# Shaping a minibinder for the sulfurtransferase TusD

A leucine near the end of a helix in the sulfurtransferase TusD sits among side chains of a 73-residue minibinder, just before the target's last strand pairs with a binder strand.

Target sequence: MLDYCLVVTGPAYGTQQASSAYQFAQALLAKGHRLSSVFFYREGVLNANQLTAPAGDEFDLVRGWVQLARQHGIELNVCVAAALRRGVTDEQEAAQQGLPAANLQPGFILSGLGSLAEAALSSDRLVQF

Starting binder: GKHKKKFIIVNNGDEDSPDEIAKNLEEIIKEDVKSGYLDEEGLQVLAKYFKEIYGPDSKLTKLVAKIIAKALQ

Co-folded model of the target and the binder:
């Protein structure tokens, strides 16, 4: 059993980065490995946008991450700087920034680069998509 | 097997230079410090992260070390 940390740099739709990361997460868990955290960085912060409305025949990746994390105790950490720059925020950061609304999908947590560093250093494997 | 730490990049199609990566990281580090998401201990952990993941002698590690040293002032 190995402990994994993933970094996701691609958006929920428009590339295969995030969907590939999600499939990789499912596969490693099915093989009996542990996934401690996923860090959403750069365009990857868009995986945490609650206002993502996929087509009826598309997999709902945003809620897919939340479901997987709940089932396996995975931390879903979102780079706060990258998120705010790309229009993704929670209530606290929206208030501090003077923004009219929050749209972070419940189940994700805004965090900083320190969270990535700590998770990666305590893991056996770091895989970036 | 605990001595087999590996960093794997699954190609995302974008190939930024170490200088471009460091510039983006500098902006994020500054914002994280300003907002309280990254304190002095967090900066030290981040420095260790780059040394372990990218190697102590890589250009990216050296660039980020300068950024972190400046942030610790």
């Amino acid at each position: 059993m190995l402990d994994y940390c993933l970094v996701v740099t691609g958006p929920a739709y428009g590339t295969q980065q995030a969907s590939s990361a999600y499939q990789f997460a499912q596969a490693l868990l099915a093989k009996g490995h542990r996934l401690s955290s996923v860090f959403f960085y750069r365009e990857g912060v868009l995986n945490a946008n609650q206002l993502t409305a996929p087509a009826g025949d598309e997999f709902d990746l945003v809620r897919g991450w939340v479901q997987l994390a709940r089932q396996h105790g995975i931390e879903l950490n979102v780079c706060v700087a990258a998120a705010l720059r790309r229009g993704v925020t929670d209530e606290q950061e929206a208030a501090q920034q003077g923004l009219p609304a929050a749209n972070l999908q419940p189940g994700f947590i805004l965090s900083g680069l320190g969270s990535l560093a700590e998770a990666a250093l305590s893991s056996d494997r770091l895989v970036q998509f | 097997g605990k001595h087999k730490k590996k960093f794997i990049i699954v190609n995302n199609g974008d190939e930024d230079s170490p200088d471009e990566i460091a510039k983006n990281l500098e902006e994020i580090i500054k914002e994280d410090v300003k907002s309280g998401y990254l304190d002095e201990e967090g900066l030290q952990v981040l420095a260790k992260y780059f040394k372990e993941i990218y190697g102590p002698d890589s250009k990216l590690t050296k660039l980020v070390a300068k950024i972190i040293a400046k942030a610790l002032q």

All structures and outcomes here are computed rather than measured, with each design judged at its predicted interface. Every substitution is in the binder and is compared with the parent sequence, the best design up to that step.

## The binder's loops

What do K4L and K5W do, where K4 grazes target D124 and K5 lies against target L121 and hydrogen-bonds to the backbone of A120, L121 and S123? They are predicted to destabilize the complex greatly, and no reliable pose emerges. Lysine's amine probably suits the exposed carbonyls at this helix end, though the step does not separate the two substitutions.

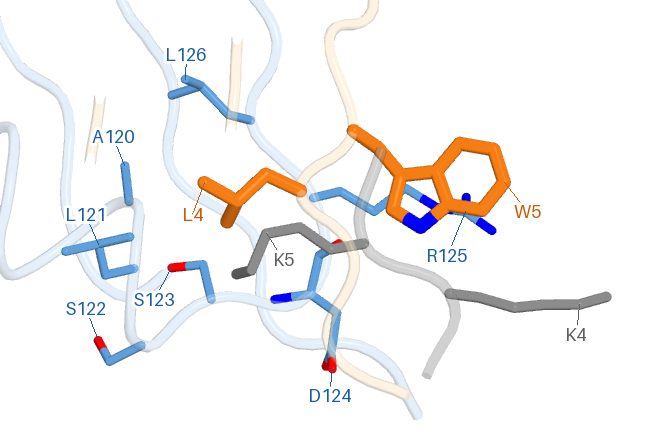
K4L and K5W, laid onto the parent's pose near target A120 to L126, with old side chains gray, new ones orange and target residues blue. Only one of the repeated predictions is pictured each time, with dashes for its possible hydrogen bonds; a bond that most other predictions lack is treated as absent in the text.

And L38H, at a loop residue that only brushes target G114? The result is a far poorer predicted binder, with an uncertain placement. So slight an original contact does not explain the loss.

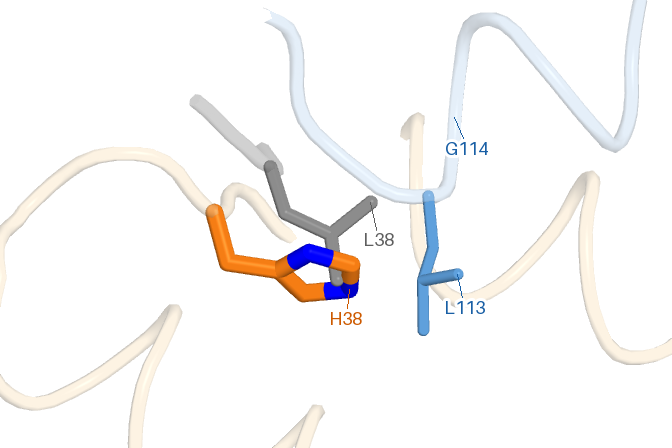
L38H beside target L113 and G114.

## The binder's second helix

What follows from V45G and E52S, when V45 rests on target A117 and E118, and E52 on target L121? The pair is predicted to destabilize the complex severely. G45 only skims A117 and L121, and S52 keeps no steady contact. Lost packing may contribute, as may glycine's tendency to loosen a helix.

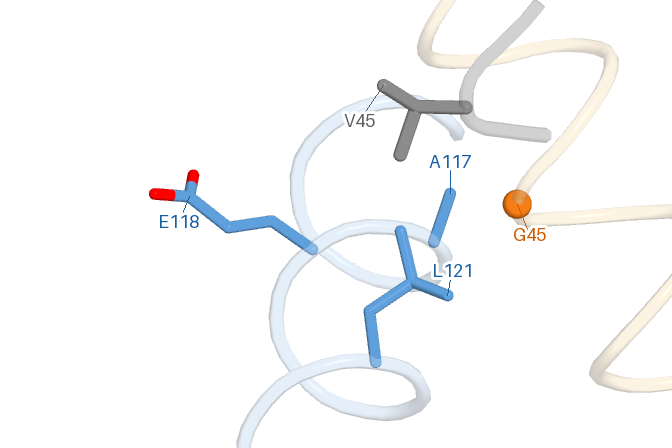
V45G beside target A117, E118 and L121.

How does I53T fare, given that I53 leans on target L126? It makes a much poorer predicted binder. T53 has no lasting contact with the target, suggesting that threonine is too short or too polar here.

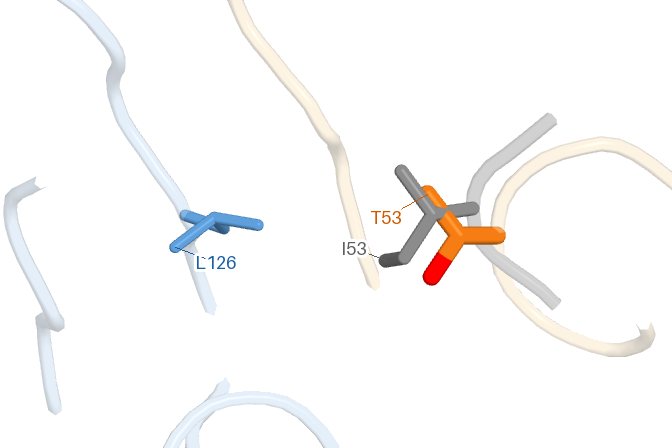
I53T beside target L126.

## The target's helical face and last strand

What about I28M with Y37K? I28 nestles among target Y41, C79, A81 and L113, while Y37 lies against target V80, E93 and S111 and hydrogen-bonds to E93. Predicted binding is far poorer. M28 keeps the same partners, but K37 merely grazes target G114. Losing the tyrosine's contacts is the likelier cause, although neither substitution is tested alone.

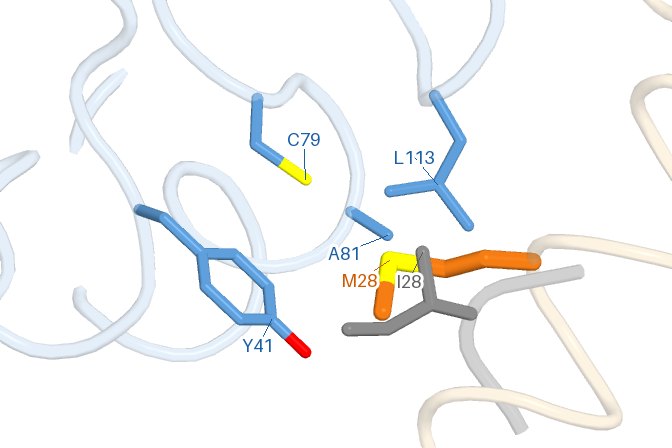
I28M among target Y41, C79, A81 and L113.

What does K5M do alone, at the lysine bonded to the backbone of target A120, L121 and S123? It is predicted to destabilize the complex greatly, leaving no dependable pose. Methionine has similar reach but cannot donate side-chain hydrogen bonds, which points to the amine and fits the earlier step containing K5W.

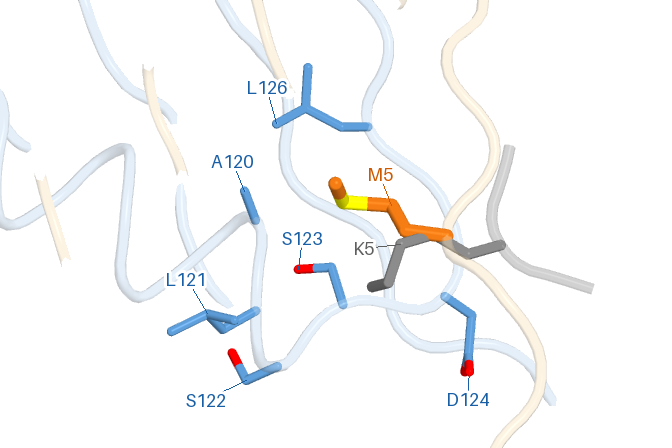
K5M near target A120, L121 and S123.

What happens with D16Y and Y49I, where D16 forms a salt bridge with target R42 and Y49 spans target L116, A117, A120, L121 and L126? The variant is a far poorer predicted binder and cannot be placed with confidence. Removing the charge, the broad ring or both could be responsible.

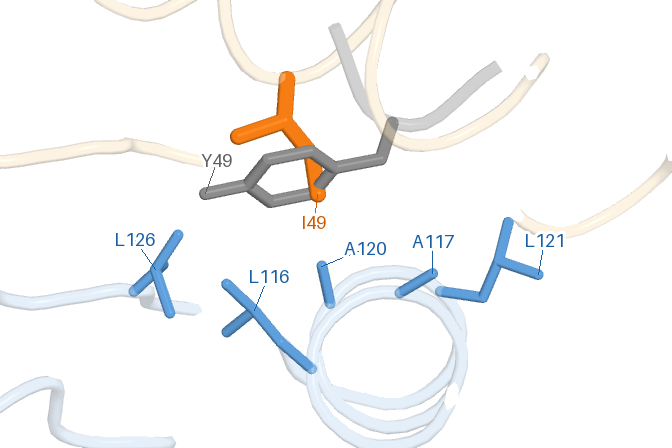
Y49I against target L116, A117, A120, L121 and L126.

How do V10W and K48I compare with the parent sequence? There, V10 pairs its backbone with target Q128 and touches F129, while K48 lies along target L121. Together they are predicted to destabilize the complex strongly. W10 keeps those contacts and adds target F24, but I48 loses L121, and binder Y37 loses its hydrogen bond to target E93. The added aromatic contact apparently cannot offset the other changes.

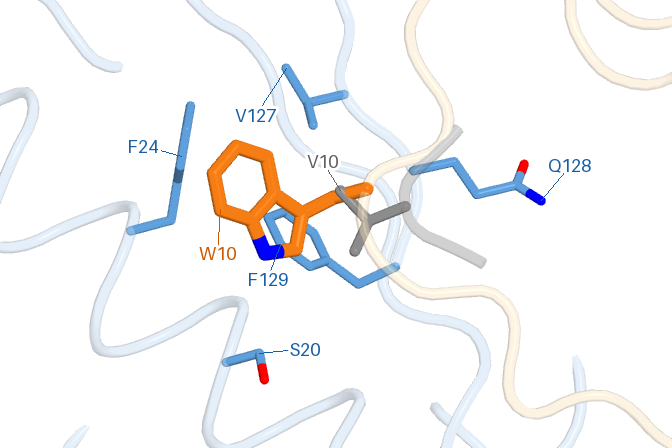
V10W near target F24, V127, Q128 and F129.

## The binder's first helix and its surroundings

Does L25I matter, at a residue in glancing contact with target Y41 and L113? Predicted binding is about the same, so the starting design remains the parent sequence. I25 settles against L113, and the two similar hydrophobic side chains seem interchangeable.

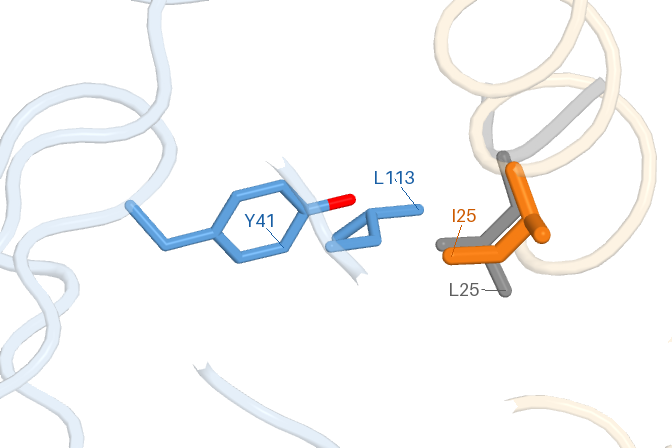
L25I beside target Y41 and L113.

What comes of N24E, where N24 scarcely reaches target R42? It is predicted to stabilize the complex, and this variant becomes the parent sequence. E24 lies against target R85 and forms salt bridges with R85 and R86. A negative charge facing these arginines is the likely benefit.

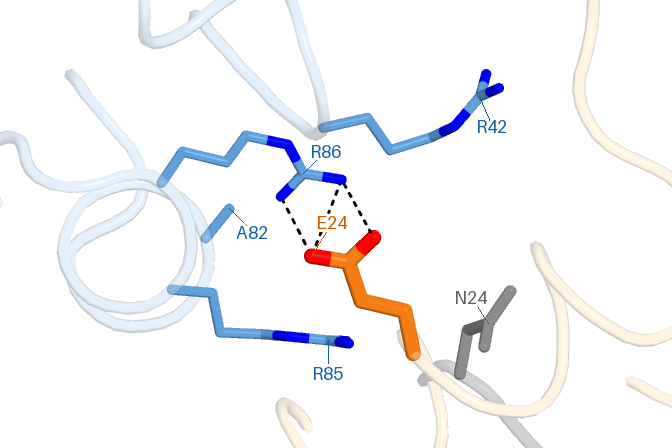
N24E near target R42, R85 and R86.

What do H3W and D14Y bring, when H3 now touches target L2 and D124 and D14 has no steady partner? Predicted binding is essentially unchanged, and neither is kept. Neither ring finds a lasting contact, which may explain why the extra bulk adds nothing.

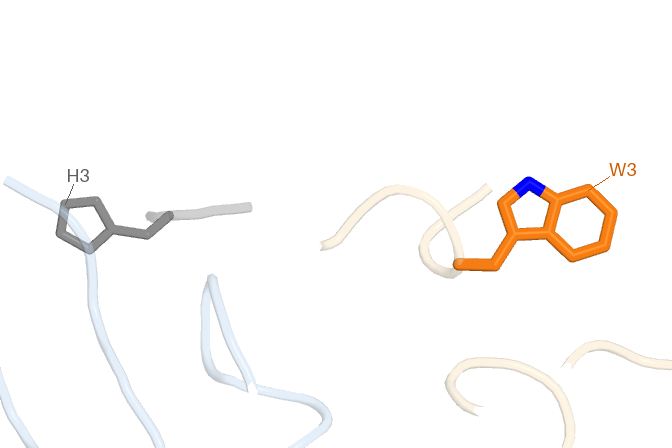
H3W, with the parent laid onto the variant's pose and no target residue close enough to draw.

What if E24K reverses the charge that pairs with target R85 and R86? This gives a far poorer predicted binder. K24 loses both salt bridges and sits near the positive target R42. Lost attraction and added repulsion probably outweigh a new salt bridge from binder D14 to R42.

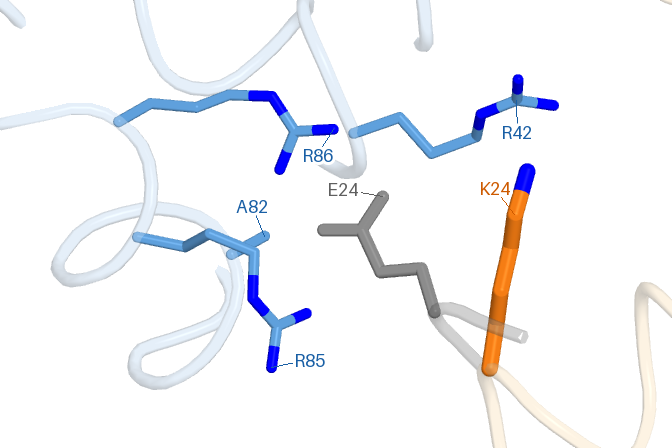
E24K near target R42, R85 and R86.

## The paired strands

How do I8M and I53L behave? I8 pairs its backbone with target L126 and Q128 and rests on V127, while I53 touches Q128 in the current parent sequence. Predicted stability holds about level, and the pair is not carried forward. M8 preserves those contacts, plausibly because strand pairing relies on the backbone, while L53 only brushes Q128.

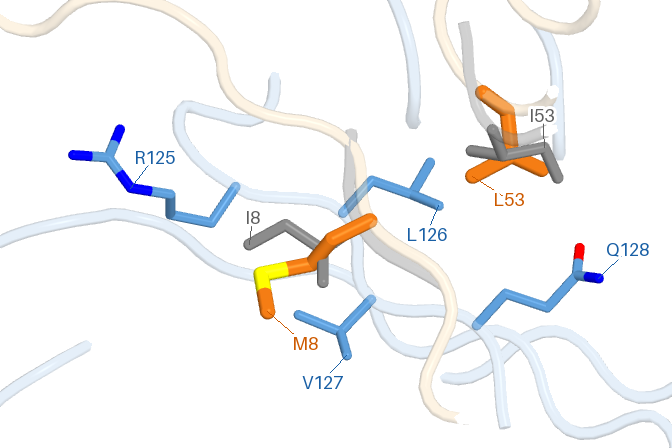
I8M and I53L along target R125 to Q128.

## The arginine patch and nearby hydrophobic surfaces

What does E24Q do at the glutamate bridging to target R85 and R86? It is predicted to destabilize the complex greatly. Q24 has only a faint contact with target R42, although binder E27 picks up a salt bridge to R85. Since glutamine is nearly the same size, the missing charge is the likely cause.

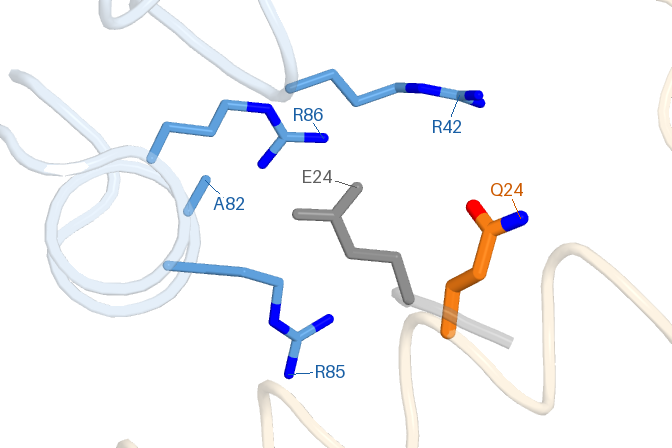
E24Q near target R42, R85 and R86.

And D14P with L46M, where D14 has no steady contact and L46 sits on target L113, L116 and A117? The variant is a poorer predicted binder. P14 gains target T15, while M46 keeps L113 and L116 but loses A117. Altered helix packing or a more constrained loop could account for it.

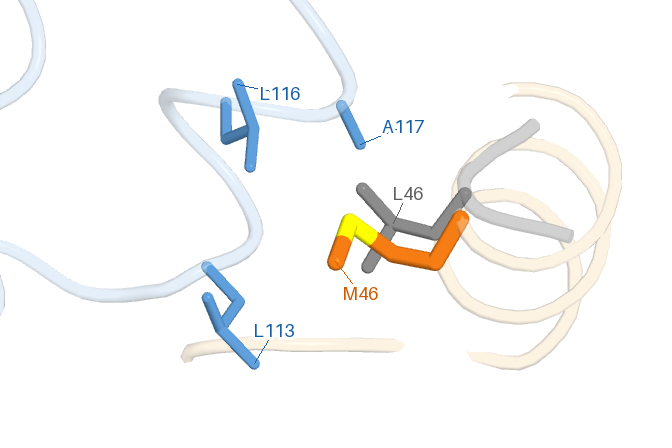
L46M against target L113, L116 and A117.

What results from E24R and E31F, when E24 pairs with target R85 and R86 and E31 has no regular partner? The combination is predicted to stabilize the complex and becomes the parent sequence. F31 covers target V80, A81 and L84, R24 lies against target R42 despite their like charges, and binder Y37 regains its hydrogen bond to target E93. Burying that hydrophobic patch may outweigh the lost salt bridges, and arginines can stack in a way lysine cannot, but neither substitution is isolated.

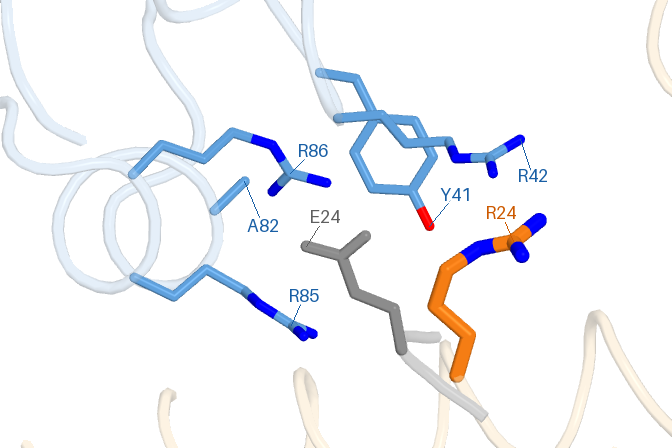
E24R near target Y41, R42, R85 and R86.

What about R24Q and I28L, with R24 against target R42 and I28 among target Y41, C79, A81 and L113? They yield a much poorer predicted binder. Q24 hydrogen-bonds to R42, while L28 loses A81. Isoleucine's shape may fit better, but glutamine at 24 also fared badly earlier, so either could be responsible.

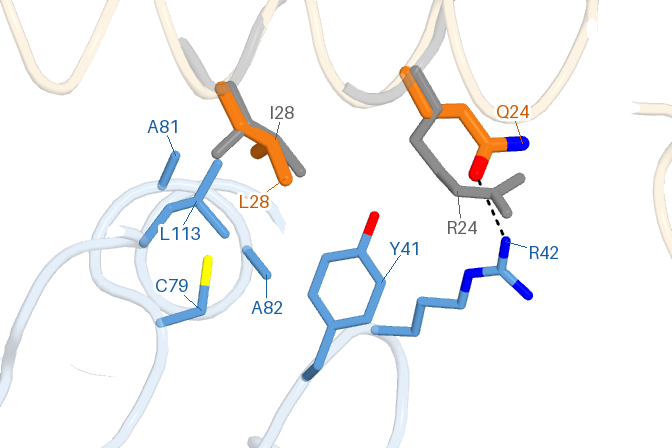
R24Q and I28L near target Y41, R42, C79, A81 and L113.

## The side of the binder's strand

What does F7M change, where the ring rests on target L126 and Q128? Predicted binding stays about even, and the parent sequence is retained. M7 only skims target D124 and L126, and binder K4 and K6 lose backbone hydrogen bonds to target R125 and D124, respectively. The contacts do not explain why this costs so little.

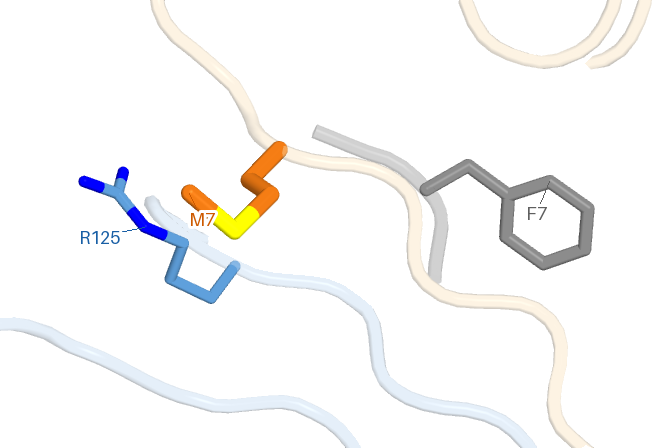
F7M near target R125, with the parent laid onto the variant's pose.

## The whole interface

The best design overall carries N24R and E31F relative to the start and is a better predicted binder: GKHKKKFIIVNNGDEDSPDEIAKRLEEIIKFDVKSGYLDEEGLQVLAKYFKEIYGPDSKLTKLVAKIIAKALQ

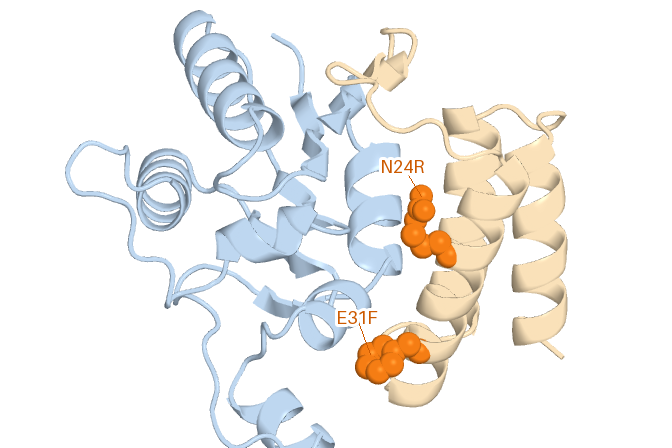
The final complex, with the target pale blue, the binder pale orange and side chains that differ from the start as orange spheres.

What does TusD want from a binder? The predictions favor backbone pairing from binder positions 6, 8 and 10 to target D124, L126 and Q128, with lysine at 5 donating hydrogen bonds to the nearby helix end. Methionine is tolerated at 7 and 8.

They also favor hydrophobic cover over the target's helices: binder I28 by target C79, A81 and L113, binder F31 by target V80 and L84, and binder V45, L46 and Y49 along target L113 to L121. Tyrosine at 37 offers both a ring and a hydrogen bond, and isoleucine or leucine suits 53. Much of this evidence comes from paired substitutions, so individual roles remain inferred.

At binder position 24, the predictions favor glutamate facing target R85 and R86, or arginine when accompanied by F31. They disfavor lysine or glutamine there, along with removing the amine at 5, placing histidine at 38 and shrinking the second helix's contacting side chains.